An exposed strand edge offers a binder unpaired backbone groups, while the helices beside it present a mixture of greasy and charged side chains. That is the chemical problem posed by this site on a cytoplasmic protein from Bacillales, approached here with a 65-residue minibinder. Every structure and outcome below is computed, and none is measured.

Target sequence: MEQQMDQLYPAIAEHVLDMIPEDEWYEIYLYAEILDGSREVYFYFNTSENEDFIYSHDIPEEYNVSEKIYDDLLLELQEKFNELRKIFIENGQEPWTNLTLILRYPGKIKIHYDYEDVINSSISSTERQMIFEYQFLGLLPQNERNRKFVQDYVNSKNK

Starting binder: MEIEIEREGNRLRIRVENGGREIIFLFRLSEFLKKISVSADEENDTIEISFEFKSVEDLREAARQ

Backbone model:
Amino acid sequence: MEQQMDQLYPAIAEHVLDMIPEDEWYEIYLYAEILDGSREVYFYFNTSENEDFIYSHDIPEEYNVSEKIYDDLLLELQEKFNELRKIFIENGQEPWTNLTLILRYPGKIKIHYDYEDVINSSISSTERQMIFEYQFLGLLPQNERNRKFVQDYVNSKNK
Amino acid sequence: MEIEIEREGNRLRIRVENGGREIIFLFRLSEFLKKISVSADEENDTIEISFEFKSVEDLREAARQ
Repeated sequence: MEQQMDQLYPAIAEHVLDMIPEDEWYEIYLYAEILDGSREVYFYFNTSENEDFIYSHDIPEEYNVSEKIYDDLLLELQEKFNELRKIFIENGQEPWTNLTLILRYPGKIKIHYDYEDVINSSISSTERQMIFEYQFLGLLPQNERNRKFVQDYVNSKNK
Repeated sequence: MEIEIEREGNRLRIRVENGGREIIFLFRLSEFLKKISVSADEENDTIEISFEFKSVEDLREAARQ
């Protein structure tokens, strides 16, 4: 008997919205990497008034929000994604290693599941984040070496 | 790649096979959920699920069920 996922998806989206100190959010792009020994979750959002993306870990500084409050909310979000991963495992399915969640106003949720072996990858966590920023947000690193890495990576995938 | 959808009352079972992987999504349909869709990209080895709510209020109501 498989466990149901139906409450987790809207619950995750609601939690992300509660972490954003803006009522006029428009687009949210989230990356979650959940492994046996590590959890990494971050997201970017914009608003209907300003299309520029704000990095989630900058919320305390950008909005003068307590770092402790933000960190506690982030840990809760990480736990929700771990619960989702556990459902895959408990249902006898291969667990994903990372996912991208896209939330668009007023309530469209998209999730892309990915199974790449990120632990044994030659691509670092920092490099994965730069690729994410380019692929989903159109942002390139300022450093020329990093910029070339990202562009070369994307070009190799288009062949 | 195969996608199978079975509905029985308010319960939905979506089975996706892609690249030798199988994912089964189990949902209780909610009056707040406007649309659900599933797709797979065999070349990139990814599986996508999508949920659409009419409003933030509907999304929040679904989170509480």

The binder's fifth strand pairs with the target's edge, with its third strand and its helix also making contact. Each mutant is made from, and compared with, the running best. Residues belong to the binder unless marked as the target's.

Problem: V56, in the helix, touches target W25, Y105 and P106 and forms a backbone hydrogen bond with P106. What does V56T do?

Solution: Predicted binding is about the same. Threonine keeps W25 and the backbone bond, and adds a hydrogen bond to the P106 backbone, perhaps offsetting its reduced packing.

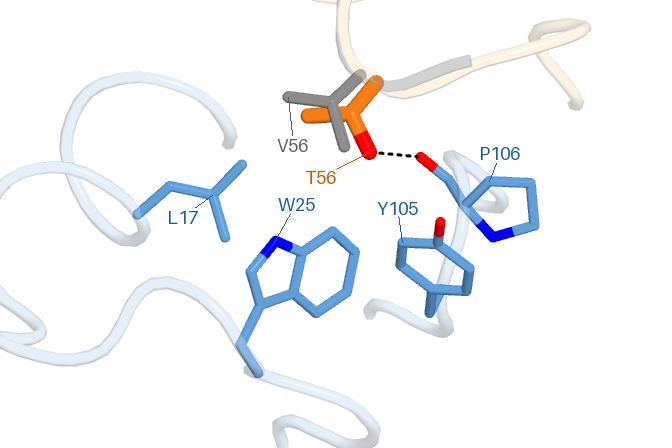
V56T among target L17, W25, Y105 and P106, with the old side chain gray, the new orange and the target blue. Throughout, dashed lines are the polar contacts of just the one model drawn; the text counts only contacts that most of the models share.

Problem: E22, in the third strand, only grazes target Q93. How does E22K fare?

Solution: The calculation strongly disfavors it. Lysine also just grazes Q93, and although I23 and F53 lose packing against target Y115 and G107 respectively, the cause is unclear.

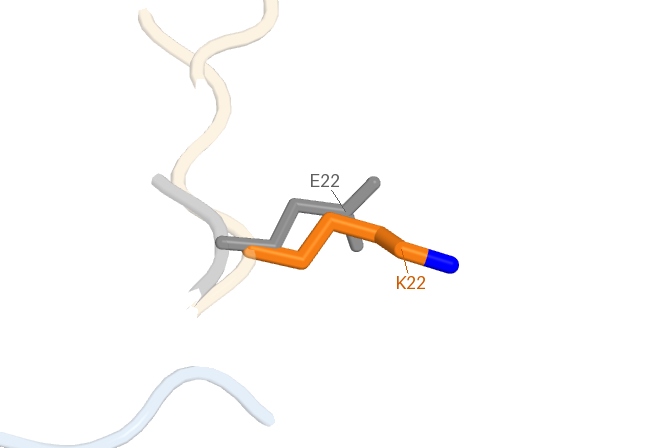
E22K, with no target residue near enough to draw.

Problem: E48, in the pairing strand, rests against target K110 and H112. What follows from E48T?

Solution: The calculation has no real preference. Threonine keeps both neighbors and hydrogen-bonds to H112, suggesting that a negative charge is optional here.

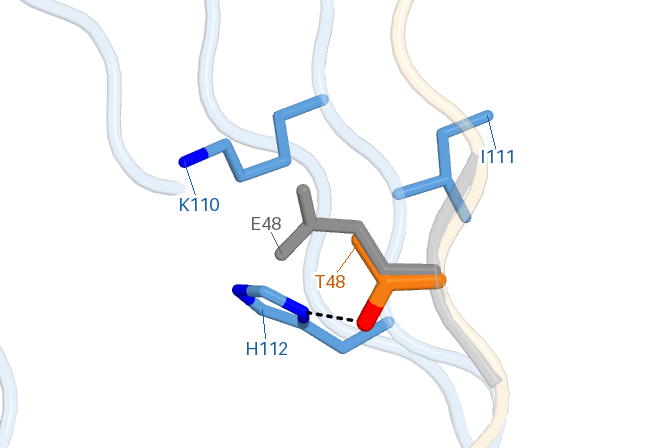
E48T beside target K110, I111 and H112.

Problem: R21 touches target Y115 and forms a salt bridge with target E94. R28 brushes target Q4 and D6, and K54 brushes target P106. What of R21P, R28V and K54R together?

Solution: This is a much poorer predicted binder. V28 makes a backbone bond to D6, but P21 loses the salt bridge and probably distorts its strand. No single mutation can be blamed.

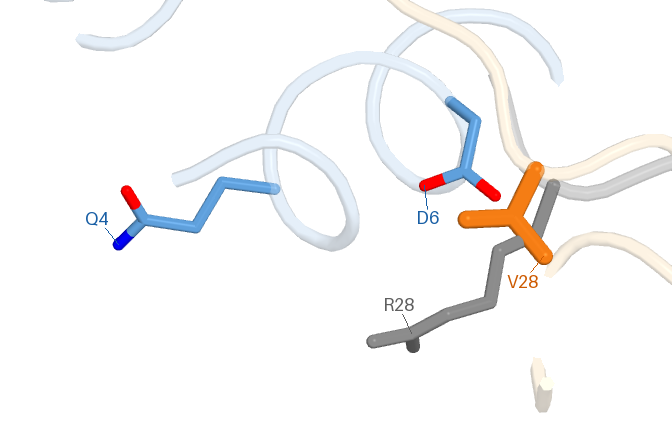
R28V near target Q4 and D6.

Problem: F51 lies against target Y9 and I109 and pairs with the I109 backbone. How does F51L compare?

Solution: It is a better predicted binder and becomes the running best. Leucine gives up packing against I109 but keeps Y9 and the backbone bond, and I49 now reaches Y9. The smaller hydrophobic side chain may let the strand settle more comfortably.

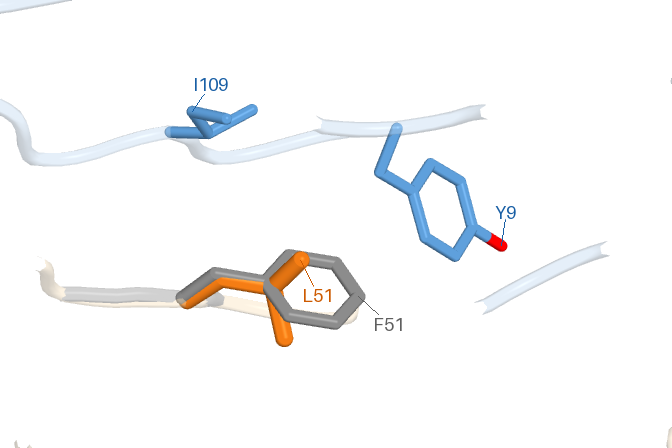
F51L beside target Y9 and I109.

Problem: R21 bridges to target E94, E22 skims target Q93, and F53 touches target P10, G107 and I109, bonding to the G107 backbone. What happens with R21E, E22M and F53P?

Solution: The mutant is heavily disfavored by the calculation, which finds no reliable binding arrangement. Glutamate could repel E94, and proline lacks a backbone NH for strand pairing, but the effects cannot be separated.

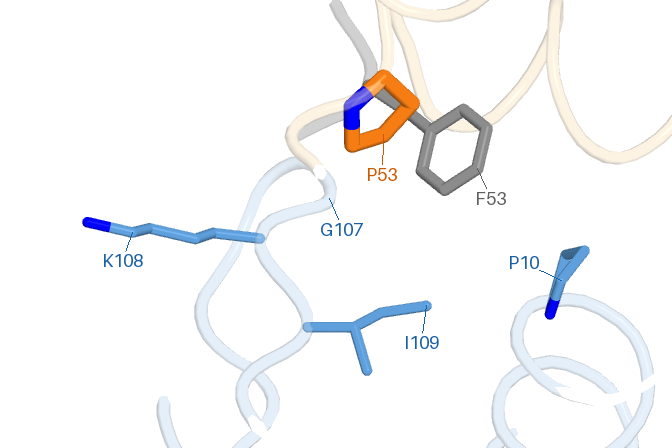
F53P laid onto the earlier pose, with target P10, G107, K108 and I109.

Problem: F53 sets its ring against target P10, G107 and I109. What does the hydroxyl of F53Y change?

Solution: The prediction hardly moves. Tyrosine loses packing against G107 but retains P10, I109 and the backbone bond, so the ring seems to do the same job.

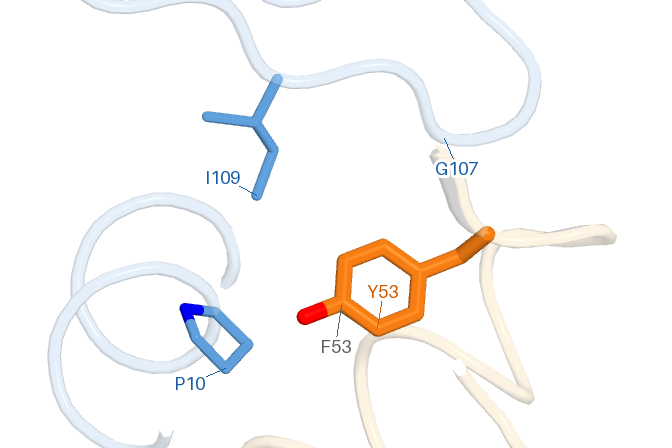
F53Y with target P10, G107 and I109.

Problem: E48 now hydrogen-bonds to target H112, L51 touches target Y9, and V56 meets target W25, Y105 and P106. How do E48M, L51Q and V56I fare together?

Solution: The result is a far poorer predicted binder. M48 loses the hydrogen bond, Q51 brings a polar amide against Y9, and I56 trades Y105 and P106 packing for target L17. Burying the amide may be costly, though it is not tested alone.

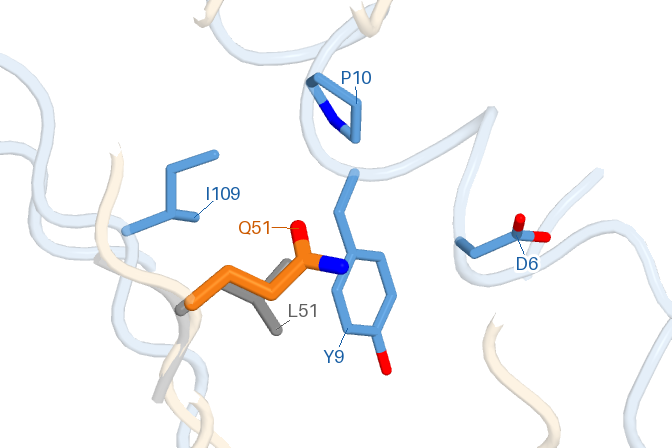
L51Q among target D6, Y9, P10 and I109.

Problem: K34, in the fourth strand, makes no lasting contact with the target. What does K34I do?

Solution: Predicted binding is essentially unchanged. Isoleucine also stays clear of the target, which probably explains the tolerance.

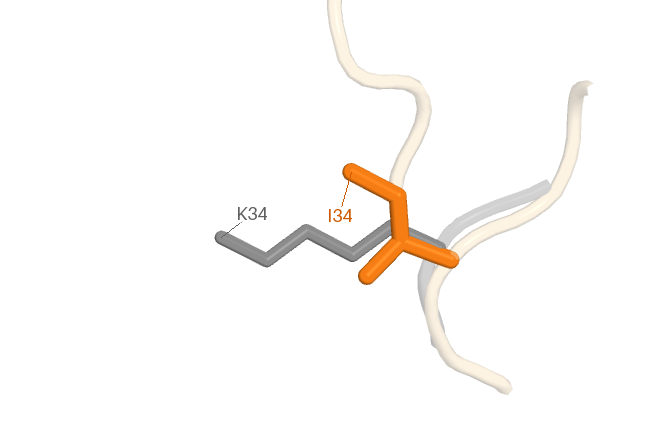
K34I, with no target residue within drawing range.

Problem: F53 still covers target P10, G107 and I109. What is the effect of F53N?

Solution: The calculation disfavors it sharply and cannot place the binder with confidence. Since tyrosine is tolerated, this patch likely needs a large hydrophobic face, which asparagine lacks.

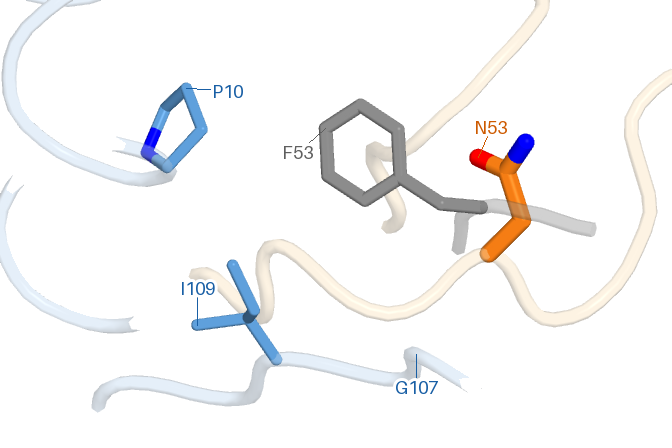
F53N superimposed on the earlier pose, with target P10, G107 and I109.

Problem: V56 combines packing against target W25, Y105 and P106 with a backbone bond to P106. How does V56P compare?

Solution: It comes out about level in the calculation. Proline keeps the packing and loses the bond, which therefore appears dispensable.

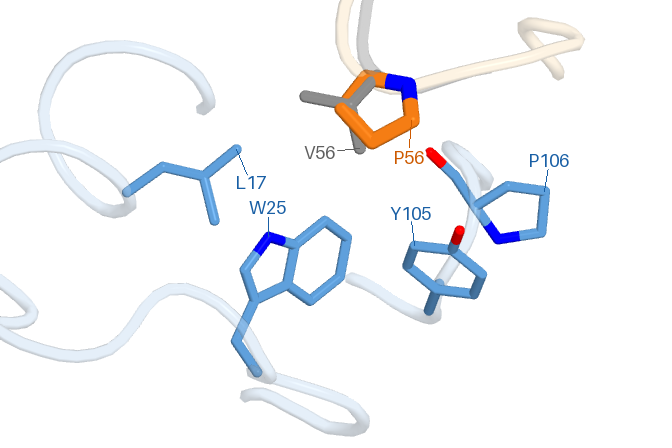
V56P among target L17, W25, Y105 and P106.

Problem: I47 pairs with the backbone of target Y113, L51 touches target Y9, and K54 skims target P106. What comes of I47L, L51Y and K54R?

Solution: They give a much poorer predicted binder. The backbone bonds survive and Y51 also reaches target P10 and I109, but A63 leaves target A11. The bulky ring may crowd the interface, although the other mutations could contribute.

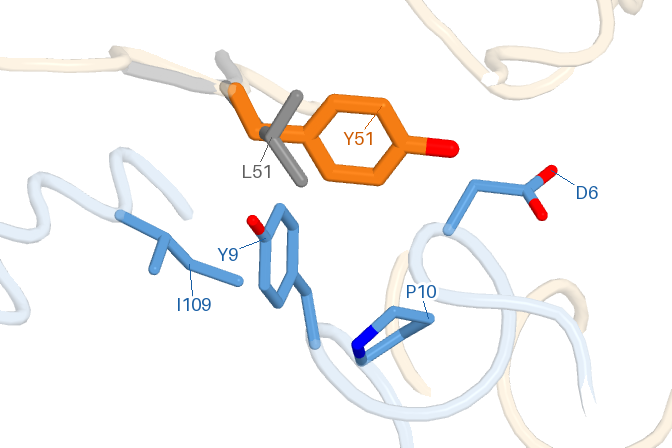
L51Y with target D6, Y9, P10 and I109.

Problem: A62, in the helix, sits against target P10. What does A62N do?

Solution: This mutant is a poorer predicted binder. Asparagine still touches P10, but V56 loses packing against target Y105 and P106. A larger, polar side chain may nudge the helix out of place.

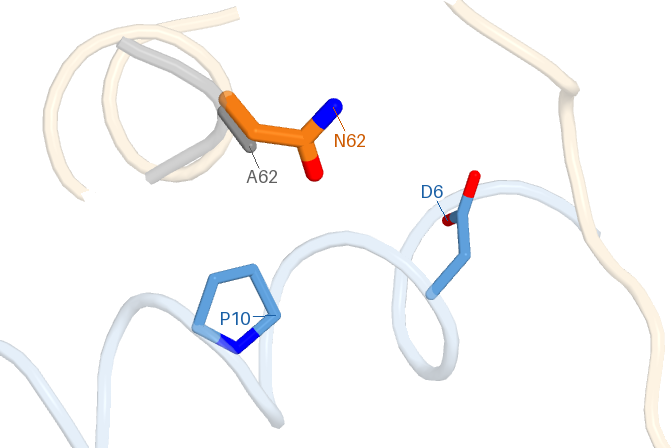
A62N near target D6 and P10.

Problem: R11, in the second strand, lightly touches target E2. What happens on reversing its charge with R11D?

Solution: The calculation is largely indifferent. Aspartate merely brushes target Q4, so the position is probably too peripheral to matter.

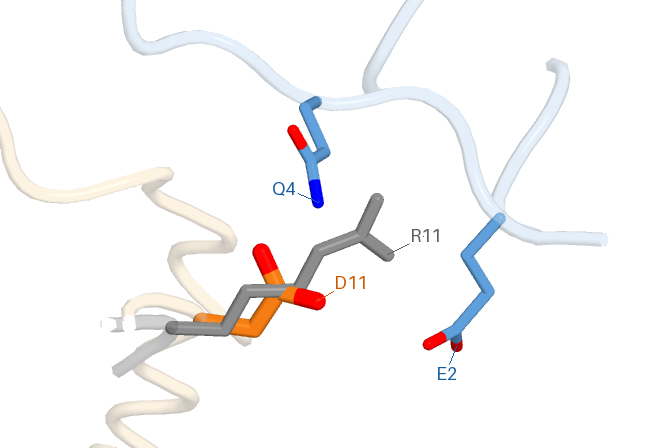
R11D near target E2 and Q4.

Problem: R28 now makes a salt bridge and a backbone bond with target D6, A62 touches target P10, and Q65 has a backbone bond to target Q7. What of R28L, A62E and Q65L?

Solution: The combination is strongly disfavored by the calculation, and its placement is uncertain. Leucine cannot pair charges with D6, and glutamate may suit P10 as poorly as asparagine, but neither effect is isolated.

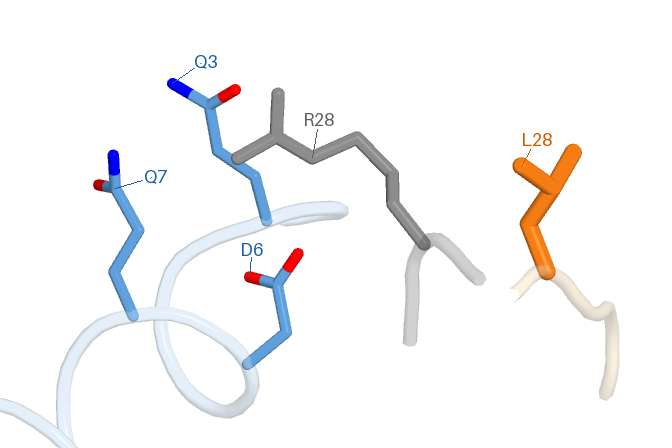
R28L laid onto the earlier pose, with target Q3, D6 and Q7.

Problem: E48 touches target K110 and hydrogen-bonds to target H112. How does E48R fare?

Solution: It is a far poorer predicted binder. Arginine still touches H112 but loses the hydrogen bond and the K110 contact. Neutral threonine was tolerated earlier, so repulsion from K110 is a likely cause.

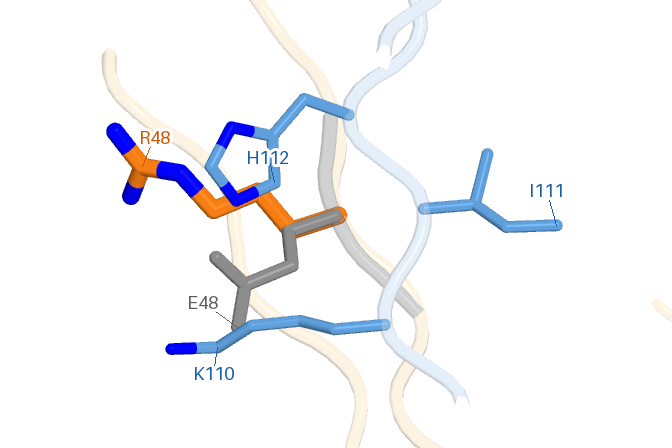
E48R beside target K110, I111 and H112.

Problem: L26 touches target E2, I47 pairs with target Y113, and I49 pairs with target I111 while touching target Y9. What do L26D, I47V and I49L do together?

Solution: The calculation favors this mutant, and it becomes the running best. D26 only skims target M5 and D6, while V47 and L49 preserve their predecessors' contacts. The contacts do not explain the gain, and no one mutation can take the credit.

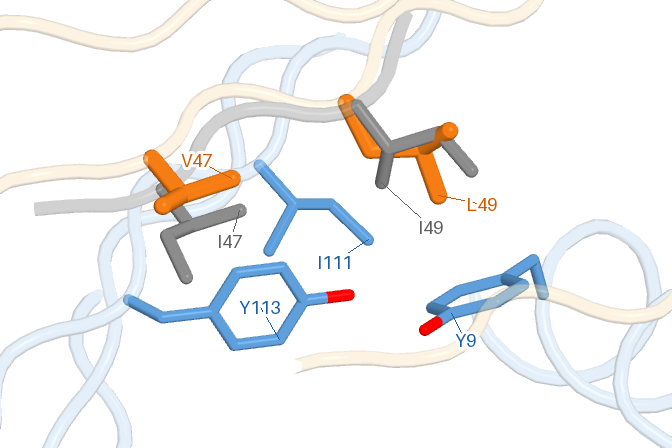
I49L and I47V with target Y9, I111 and Y113.

Problem: E22 remains at the fringe, grazing target Q93. What does hydrophobic E22I do?

Solution: A much poorer predicted binder results. Isoleucine likewise grazes Q93, and V56 loses target Y105. As with lysine, the contacts leave so large a drop unexplained.

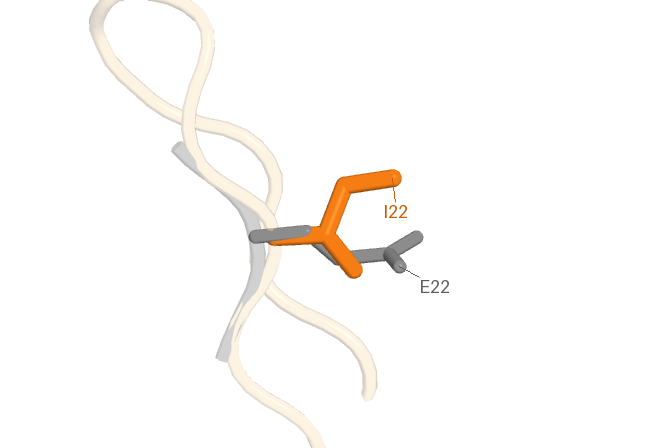
E22I, with no target residue close enough to show.

Problem: F27 lies against target M5, D6 and Y9, L49 against target Y9, and A62 against target P10. How do F27Q, L49M and A62L compare?

Solution: The calculation disfavors them by a wide margin. M49 and L62 keep their partners, but Q27 scarcely reaches D6 and Y9, R28 loses its salt bridge to D6, and F53 leaves P10. Losing the ring or crowding the helix could each be responsible.

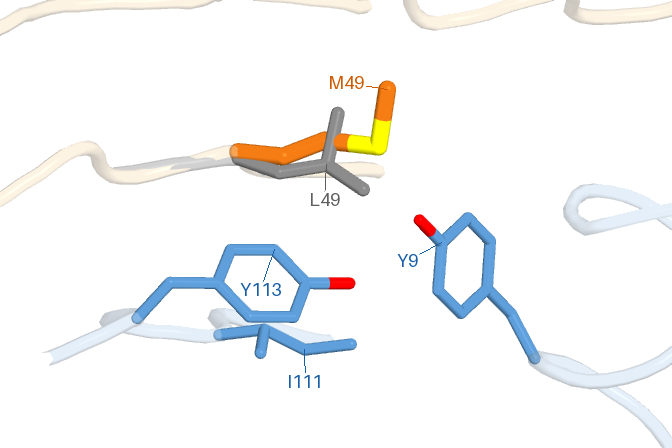
L49M with target Y9, I111 and Y113.

The overall best carries F51L, L26D, I47V and I49L. It is a far better predicted binder than the start, and its interface is modelled with confidence.

Final binder: MEIEIEREGNRLRIRVENGGREIIFDFRLSEFLKKISVSADEENDTVELSLEFKSVEDLREAARQ

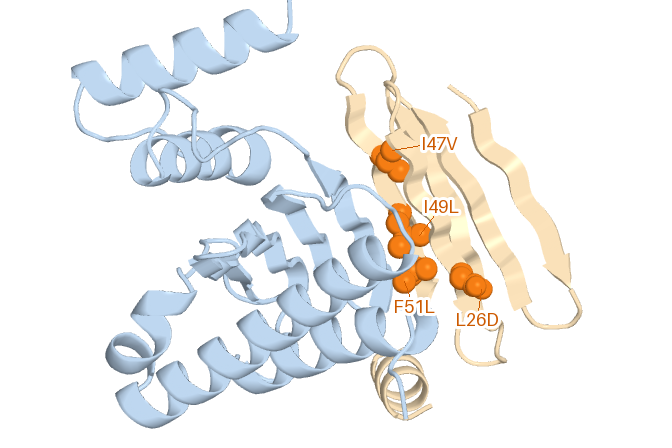
The final complex, with the target pale blue, the binder pale orange and the changed side chains as orange spheres.

The predictions favor a strand whose positions 47, 49, 51 and 53 pair with target Y113, I111, I109 and G107. They favor leucine at 51 against target Y9, an aromatic ring at 53 and alanine at 62 against target P10, and glutamate or threonine at 48. Position 56 accepts valine, threonine or proline.

The final model also relies on hydrophobic I23, F25, F27 and L59, and on salt bridges from R21 to target E94, R28 to target D6, and R60 and R64 to target E14, though none of these is tested alone. The calculation argues against arginine at 48, asparagine at 53 or 62, and replacing E22, however little that residue appears to touch.